# Residue replacements in a minibinder against a Xanthomonas peptidase M48 protein

The target is a peptidase M48 domain-containing protein from Xanthomonas.

Target sequence: MLDPRIDRMLQETEQQSSLSPGAAKDLREAVESSTYLVEVMTKAIDNGDLEHIKFARTPNEGGHYNHGEKTISVNADVLQRPSRSERIDQLTGVLGHETGHALMARSNGLSTYKLSYRIDEALKEGARDGDATVDITPLAKEYINASRQNEALAEMVSMNSVASRVKHQDNNVSEAELLYRLDPTTPCVTNGRLAPGIQMDVQGIQHTDNRIDSPAVKAVAICQFDQSGKGLGALGQSDYNAFYLSYVVSAGAAVSRDLGNL

Starting binder sequence: GKKFDITMYFLFKNPELQNEPEAKELLKRLSEATKKIQERLENGEEPSQEDMEELRDILKQLIDKYGDDLTFKIIPNIIKV

Structure prediction before any mutation:
Amino acid sequence: MLDPRIDRMLQETEQQSSLSPGAAKDLREAVESSTYLVEVMTKAIDNGDLEHIKFARTPNEGGHYNHGEKTISVNADVLQRPSRSERIDQLTGVLGHETGHALMARSNGLSTYKLSYRIDEALKEGARDGDATVDITPLAKEYINASRQNEALAEMVSMNSVASRVKHQDNNVSEAELLYRLDPTTPCVTNGRLAPGIQMDVQGIQHTDNRIDSPAVKAVAICQFDQSGKGLGALGQSDYNAFYLSYVVSAGAAVSRDLGNL
Amino acid sequence: GKKFDITMYFLFKNPELQNEPEAKELLKRLSEATKKIQERLENGEEPSQEDMEELRDILKQLIDKYGDDLTFKIIPNIIKV
């Protein structure tokens, strides 16, 4: 039986006036067909970090998680695939990824907040002390590395959510068939092969430890960010580093403006 | 108050970049992008997506040409006036 809190969130998506007629039905199947996804959503709800799912238009993204609103947004346009089964596989993957962010919200939010706060405090202290420069290189590196690993954790949840759906439909599924179904949903399967350093069977990714420094998390970060043409790593690892470093630069500009040169 | 060009201060401390016209141009672009963000904040505005994309592009080129370690050292010098 589906958790009533999950059922309520799905009912909310069914009431959105901007939906295509089948999107909400596909979303409900994406959740109900994945035992792993239901379990991780339940945990996120129990923690008080997931309350809503909604459809939104976010070009070039499958979805995102907003911690302040405790909401997963799903881009209905992400599913331009001709097969309903493939569209639902993709929805399961998107929900898994964003639920992973909800599961890690307290860790990720505190880590990201602490890093941003530490950068801000270092710049303010340097300005008050009259220092010509403040070296924030270690803080910037820590922020970039933490961001990379947090996204990898979310992608592990995505992969396990889709694997659970595939097993739900066919409990005799072979490893080859599982990887075929995962391939369209994750950069960590290419041409029916798992990325190096990841072990997955019909039970999911081995070592599902949610520790940010685990070998599995590091391997998933590589396939998610160091492959050309995919997401934040579309132009390679330097593109990912540039993306997060731009937020560090913006924070520094804000602090420099606030403190002035008086 | 004392002022100096943070870009030139960084180039002075990293002399290998003084003979790199592309580095000088990228650092000039970075200084201008940062100043534009500061002007928006002074006007009560937030950085736009276009502002952030310009920063990302500049930083990507710096990282591609000079590596992470050198590029990360640029950031403290540009932020502080």
């Amino acid at each position: 039986m589906l958790d009533p809190r999950i059922d309520r969130m799905l009912q909310e998506t069914e009431q959105q006036s901007s939906l295509s007629p089948g999107a909400a039905k596909d979303l409900r199947e994406a959740v109900e067909s994945s035992t792993y996804l239901v379990e991780v959503m339940t945990k996120a709800i129990d923690n008080g970090d997931l309350e809503h799912i909604k459809f939104a238009r976010t070009p070039n993204e499958g979805g995102h998680y907003n911690h302040g609103e405790k909401t997963i947004s799903v881009n209905a346009d992400v599913l331009q695939r001709p097969s309903r089964s493939e569209r639902i596989d993709q929805l399961t993957g998107v929900l898994g990824h964003e639920t992973g962010h909800a599961l890690m919200a307290r860790s990720n939010g505190l880590s990201t907040y602490k890093l941003s706060y530490r950068i801000d405090e270092a710049l303010k202290e340097g300005a008050r002390d009259g220092d010509a420069t403040v070296d924030i290189t270690p803080l910037a590196k820590e922020y970039i590395n933490a961001s990379r690993q947090n996204e990898a954790l979310a992608e592990m949840v995505s992969m396990n959510s889709v694997a659970s759906r595939v097993k739900h439909q066919d409990n005799n599924v072979s490893e080859a068939e599982l990887l075929y179904r995962l391939d369209p949903t994750t950069p960590c399967v290419t041409n029916g092969r798992l990325a190096p350093g990841i072990q997955m069977d019909v039970q999911g990714i081995q070592h599902t430890d949610n520790r940010i420094d685990s070998p599995a998390v590091k391997a998933v970060a590589i396939c998610q960010f160091d492959q050309s043409g995919k997401g934040l790593g579309a132009l390679g690892q330097s593109d990912y580093n540039a993306f997060y470093l731009s937020y560090v630069v913006s924070a520094g500009a804000a602090v420099s403006r606030d403190l002035g040169n008086l | 108050g004392k002022k100096f060009d943070i870009t030139m201060y960084f180039l002075f401390k990293n002399p290998e970049l003084q003979n790199e016209p592309e580095a000088k141009e990228l650092l000039k672009r970075l200084s201008e992008a940062t100043k534009k963000i500061q002007e928006r904040l002074e006007n009560g505005e937030e950085p736009s997506q276009e502002d952030m994309e310009e920063l990302r592009d500049i930083l990507k080129q710096l990282i591609d040409k000079y590596g992470d370690d050198l590029t990360f050292k640029i950031i403290p010098n540009i932020i502080k006036v």

All structures and changes in binding described here are predictions, not measurements.

## The binder's third helix and adjoining strand

The first variant makes the replacements Met52Tyr, Arg56Asn and Leu59Arg in the binder's third helix. Met52 and Leu59 rest against the target helix around Ser246, and Arg56 forms a salt bridge with target Asp239. Predicted affinity decreases sharply, and the binder cannot be placed reliably. Burying a charge beside target Leu245 is one plausible cause.

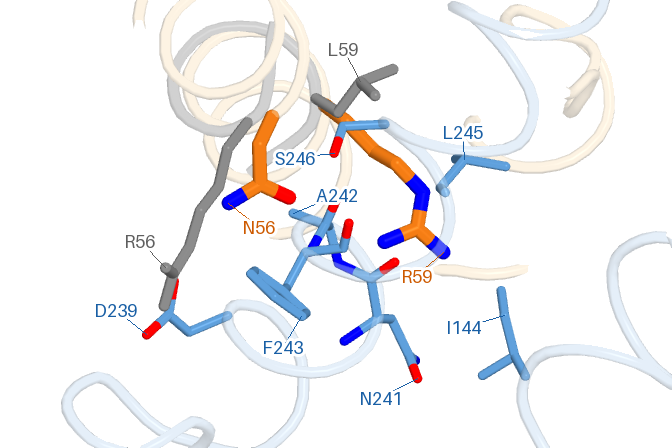
Leu59Arg and Arg56Asn overlaid on the earlier pose near target Asp239 and Leu245, with old side chains gray, new ones orange and target residues blue. In every panel, a dashed line is a polar contact in that particular model; the text follows the consensus of the predictions, so the two can differ.

The starting sequence, still the working design, next receives Tyr9Gln, Arg56Asp and Asp68Thr. The original residues contact target Thr133, Asp239 and Asn241, respectively. This variant is predicted to bind much more weakly. Its placement is uncertain, but an aspartate at position 56 could repel target Asp239.

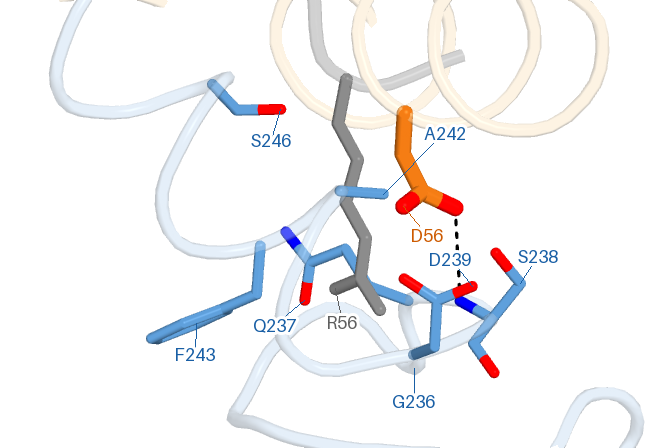
Arg56Asp beside target Asp239, Ala242 and Phe243.

Phe4Ala, Met52Leu and Phe72Met follow. Phe4 grazes target Ala132, Met52 meets Tyr247 and Ser250, and Phe72 lies against Thr137, Lys141, Ile144 and Leu245. The combination is predicted to impair binding. No dependable structure emerges, though methionine may fill the Phe72 site less well than a ring does.

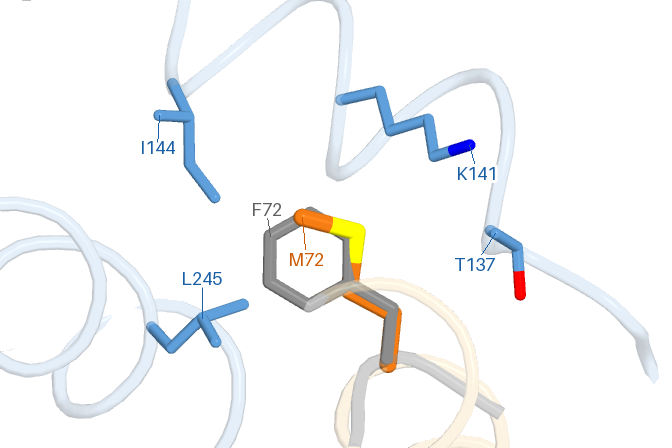
Phe72Met among target Thr137, Lys141, Ile144 and Leu245.

Ile37Asp, Glu42Asp and Leu59Glu alter residues that brush target Ala253, contact Arg257 and cover Ala242, Leu245 and Ser246, respectively. A far weaker binder is expected. The pose is unresolved, but carboxylates in two hydrophobic positions would probably be costly to remove from water.

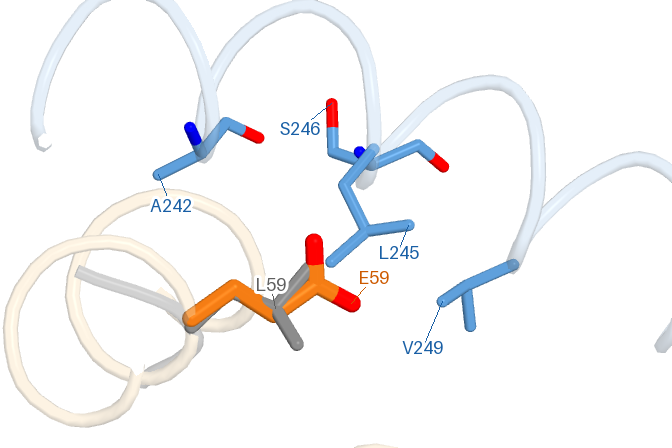
Leu59Glu overlaid on the earlier pose near target Ala242, Leu245 and Ser246.

Another variant combines Pro47Tyr, Met52Leu and Lys60Tyr. Pro47 and Met52 sit by target Ser250, while Lys60 contacts Leu235 and Asp239 and hydrogen-bonds to Ser238. By the model, it is much less likely to bind. No reliable contacts are available, although lysine plausibly suits this acidic target loop better than tyrosine.

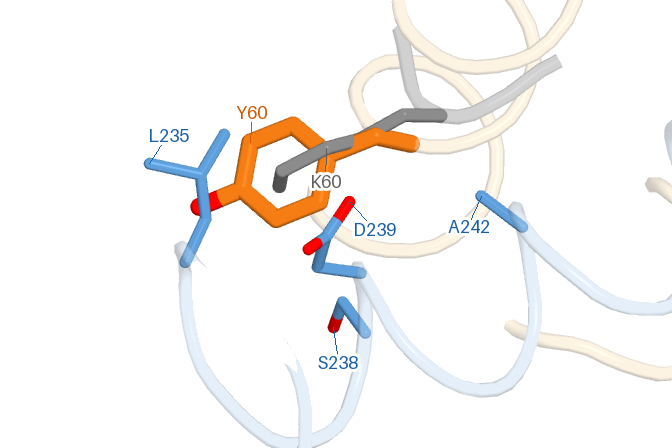
Lys60Tyr near target Leu235, Ser238 and Asp239.

Glu42Asp, Asp68Ser and Phe72Gln replace the binder's partners for target Arg257, Asn241 and the patch around Ile144. Predicted affinity falls steeply, leaving no trustworthy pose. Polar glutamine may be a poor match for target Ile144 and Leu245, though its effect is not isolated.

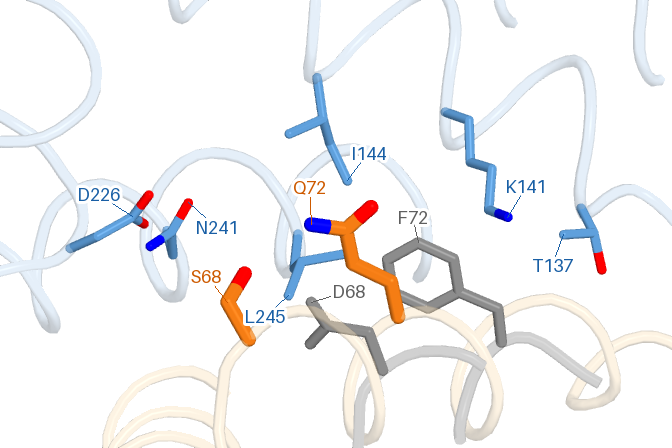
Phe72Gln and Asp68Ser near target Ile144, Asn241 and Leu245.

Phe72Tyr revisits that patch, together with Thr34Val and Lys80Pro, whose original residues lightly touch target Val249 and Ala132, respectively. Predicted binding is essentially unchanged, and the replacements are not kept. Tyr72 retains contact with target Lys141 and Ile144. Alongside the methionine and glutamine variants, this suggests that the site prefers an aromatic ring.

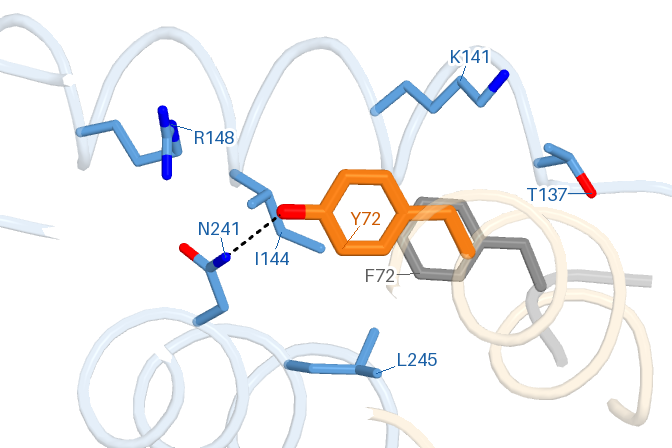
Phe72Tyr near target Lys141, Ile144 and Leu245.

## The binder's first strand

Phe4Tyr, Lys24Gln and Asn77Val change peripheral residues: Phe4 and Asn77 skim target Ala132 and Thr133, and Lys24 has no persistent contact. The variant is predicted to bind much more tightly and becomes the working design. The binder shifts, bringing Tyr4 against target Ala127, Ile6 against Ser256 and Leu259, and Met8 against Gly252, while the Arg56 salt bridge disappears. Closer engagement of the first strand may explain the gain, but no single replacement can be credited.

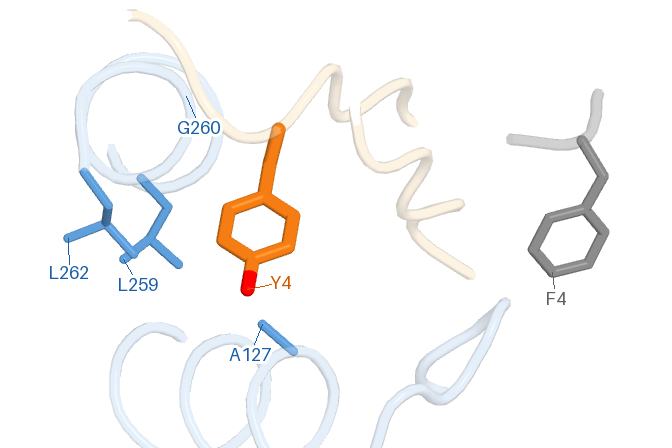
Phe4Tyr near target Ala127 and Leu259, with the old binder overlaid on the new pose.

Met8Ile, Asp57Ser and Val77Asn are applied to this design. Met8 covers target Gly252, Asp57 has no lasting partner, and Val77 grazes Ala132 and Thr133. Predicted affinity decreases. Ile8 still reaches Gly252, but binder Ile74 loses its backbone hydrogen bond with target Ile136, so looser pairing between the chains may contribute.

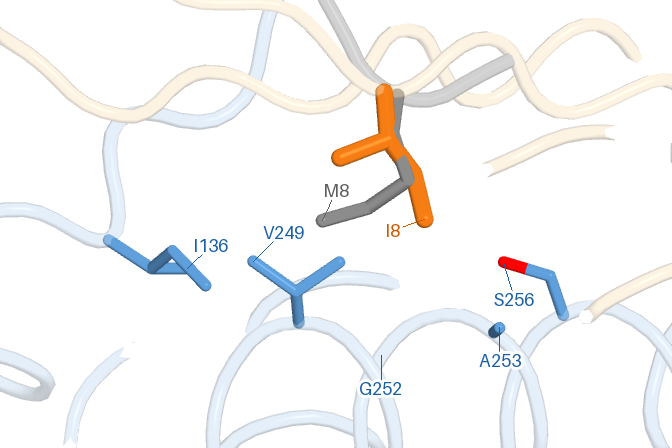
Met8Ile near target Ile136, Val249 and Gly252.

## The strand pairing and the binder's second helix

The next variant carries Gln38Asn, Glu42Trp and Ile74Val. Gln38 brushes target Ala253 and Ser256, Glu42 contacts Arg257, and Ile74 meets Ile136 through both side chain and backbone. Binding is predicted to be much weaker. The binder moves, and Val74 pairs with target Val134 while Phe72 takes over the bond to Ile136. This two-residue slip in strand register may be responsible.

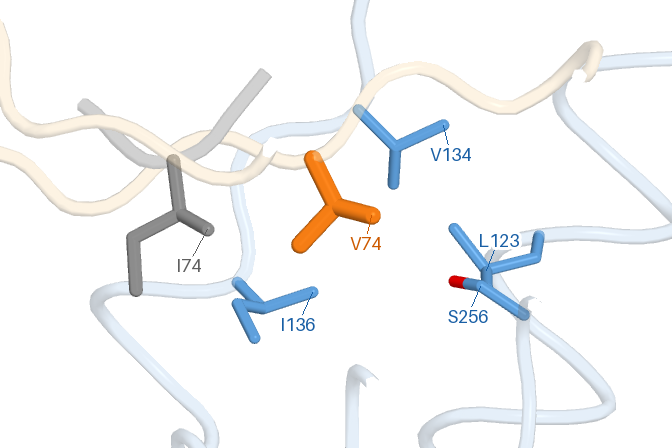
Ile74Val near target Val134 and Ile136, with the old binder overlaid on the new pose.

Thr34Ile, Leu41Tyr and Ile74Gln replace residues lying against target Val249, the stretch from Ala253 to Arg257, and Ile136, respectively. The result is expected to be a weaker binder. Tyr41 adds a hydrogen bond to target Ser250, but Gln74 also slips to Val134, again implicating the register.

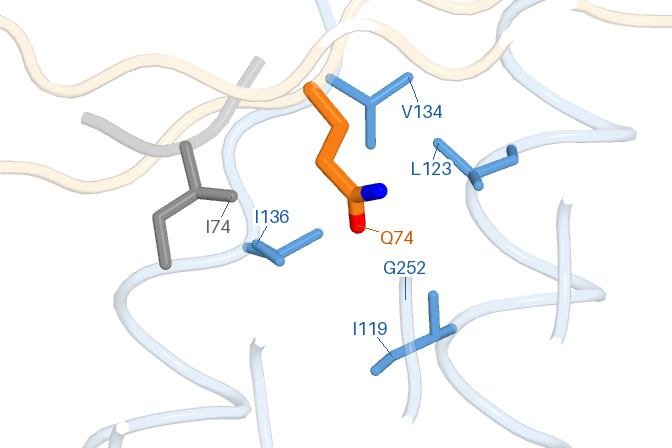
Ile74Gln near target Leu123 and Val134, with the old binder overlaid on the new pose.

Leu41Tyr recurs with Ile63Met and Ile74Tyr. Leu41 sits by target Ala254, Ile63 by Asn241 and Ala242, and Ile74 by Ile136. The set is predicted to impair binding severely. Met63 makes only glancing contacts, and Tyr74 pairs with target Val134. Smaller, polar and aromatic replacements thus all accompany the same slip, suggesting that isoleucine helps hold the alignment.

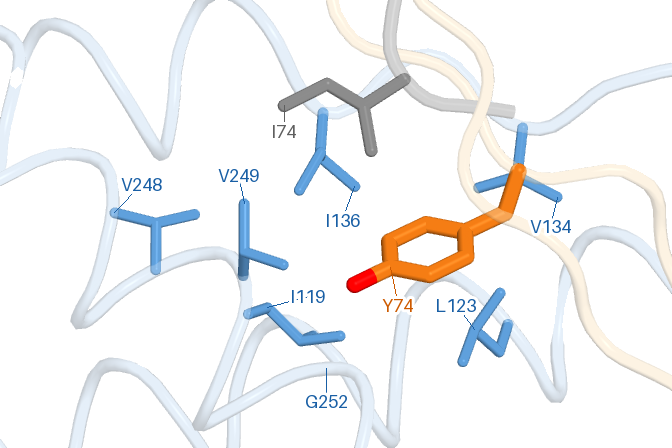
Ile74Tyr near target Leu123, Val134 and Ile136, with the old binder overlaid on the new pose.

Pro47Met, Asp64Gln and Leu70Arg come next. Pro47 skims target Ser250, Asp64 now has no consistent contact, and Leu70 rests on Thr137 and Ala140. The model rates binding as far less likely and gives no clear placement. Arginine at position 70 may sacrifice hydrophobic contact while bringing a positive charge near target Lys141.

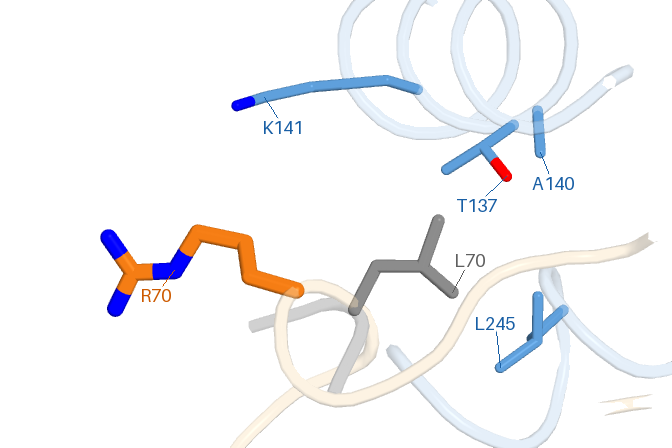
Leu70Arg overlaid on the earlier pose near target Thr137, Ala140 and Lys141.

## The surfaces around target Leu123 and Ser250

Tyr4Phe, Leu41Tyr and Pro76Ile are tried together. Tyr4 contacts target Ala127, Leu41 covers Ala253, Ala254 and Arg257, and Pro76 touches Leu123 and Ile136. Predicted affinity increases, and all three replacements enter the working design. In an adjusted pose, Phe4 nestles among target Leu123, Ser256, Leu259 and Gly260, Tyr41 hydrogen-bonds to Ser250, and Ile76 keeps proline's partners. Better burial of Phe4 and isoleucine's preference for strands are both plausible contributors.

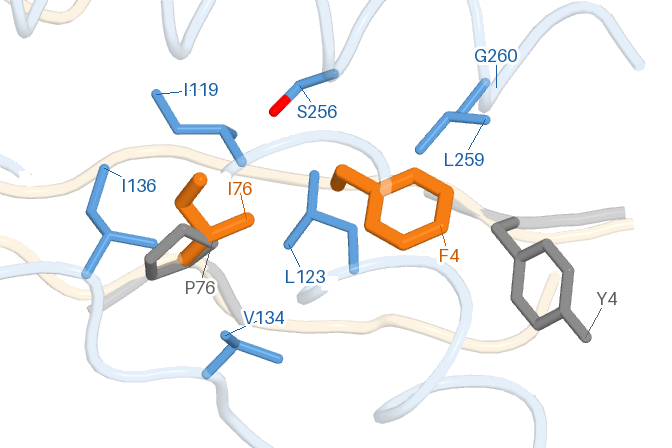
Pro76Ile and Tyr4Phe near target Leu123, Ile136 and Leu259.

Lys2Tyr, Tyr41Leu and Val77Ser follow. Lys2 hydrogen-bonds to the backbone of target Ala127, Tyr41 bonds to Ser250, and Val77 brushes Ala132 and Thr133. Predicted affinity holds about level, so the working design stands. Tyr2 preserves the Ala127 bond, whereas Leu41 loses the Ser250 bond. Unless the replacements offset one another, neither Tyr41 nor Val77 appears essential.

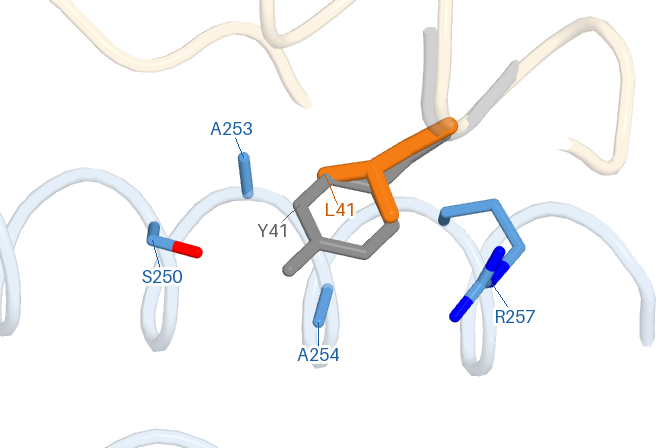
Tyr41Leu beside target Ser250, Ala253, Ala254 and Arg257.

Lys2Ser, Ile74Leu and Ile76Trp replace the lysine bonded to target Ala127 and two isoleucines that contact Ile136. This variant is predicted to bind far more weakly. The strand register survives, but the binder shifts, Trp76 reaches target Gly252, and Phe4 leaves Leu123 and Ser256. The bulky indole may crowd the first strand out of position.

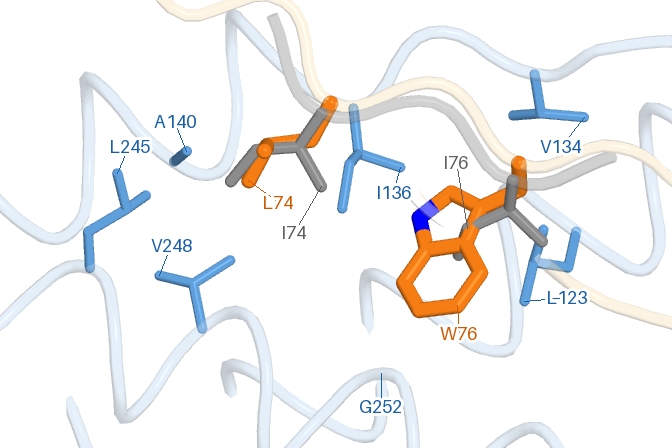
Ile76Trp and Ile74Leu near target Leu123, Ile136 and Gly252.

## The interface as a whole

The best design overall carries Lys24Gln, Leu41Tyr, Pro76Ile and Asn77Val, with position 4 restored to phenylalanine. It is predicted to bind much more tightly than the starting design, and its interface is modelled with confidence.

Final binder sequence: GKKFDITMYFLFKNPELQNEPEAQELLKRLSEATKKIQERYENGEEPSQEDMEELRDILKQLIDKYGDDLTFKIIIVIIKV

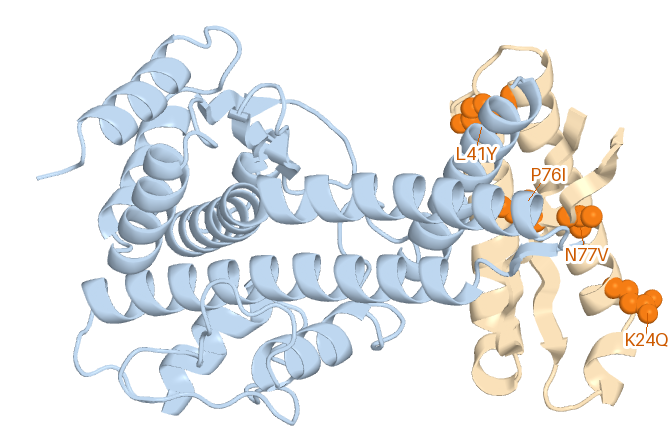
The final complex, with the target pale blue, the binder pale orange and side chains that differ from the start as orange spheres.

Because every variant combines replacements, preferences at single positions remain inferences. The predictions favor a binder strand whose positions 74, 76 and 78 pair with the backbone of target Ile136, Val134 and Ala132. Isoleucine occupies all three in the best design. Beside them, hydrophobic Phe4, Ile6 and Met8 cover the target helix from Leu245 to Gly260.

The predictions also favor an aromatic ring at binder position 72, near target Lys141, and nonpolar residues such as Met52, Leu59 and Ile63 along the third helix. Position 41 accepts leucine or tyrosine, and lysine at position 60 appears to suit target Asp239. Changes to avoid are charges at hydrophobic positions 59 and 70, an acid facing Asp239, a side chain as large as tryptophan at position 76, and replacements that shift the strand register.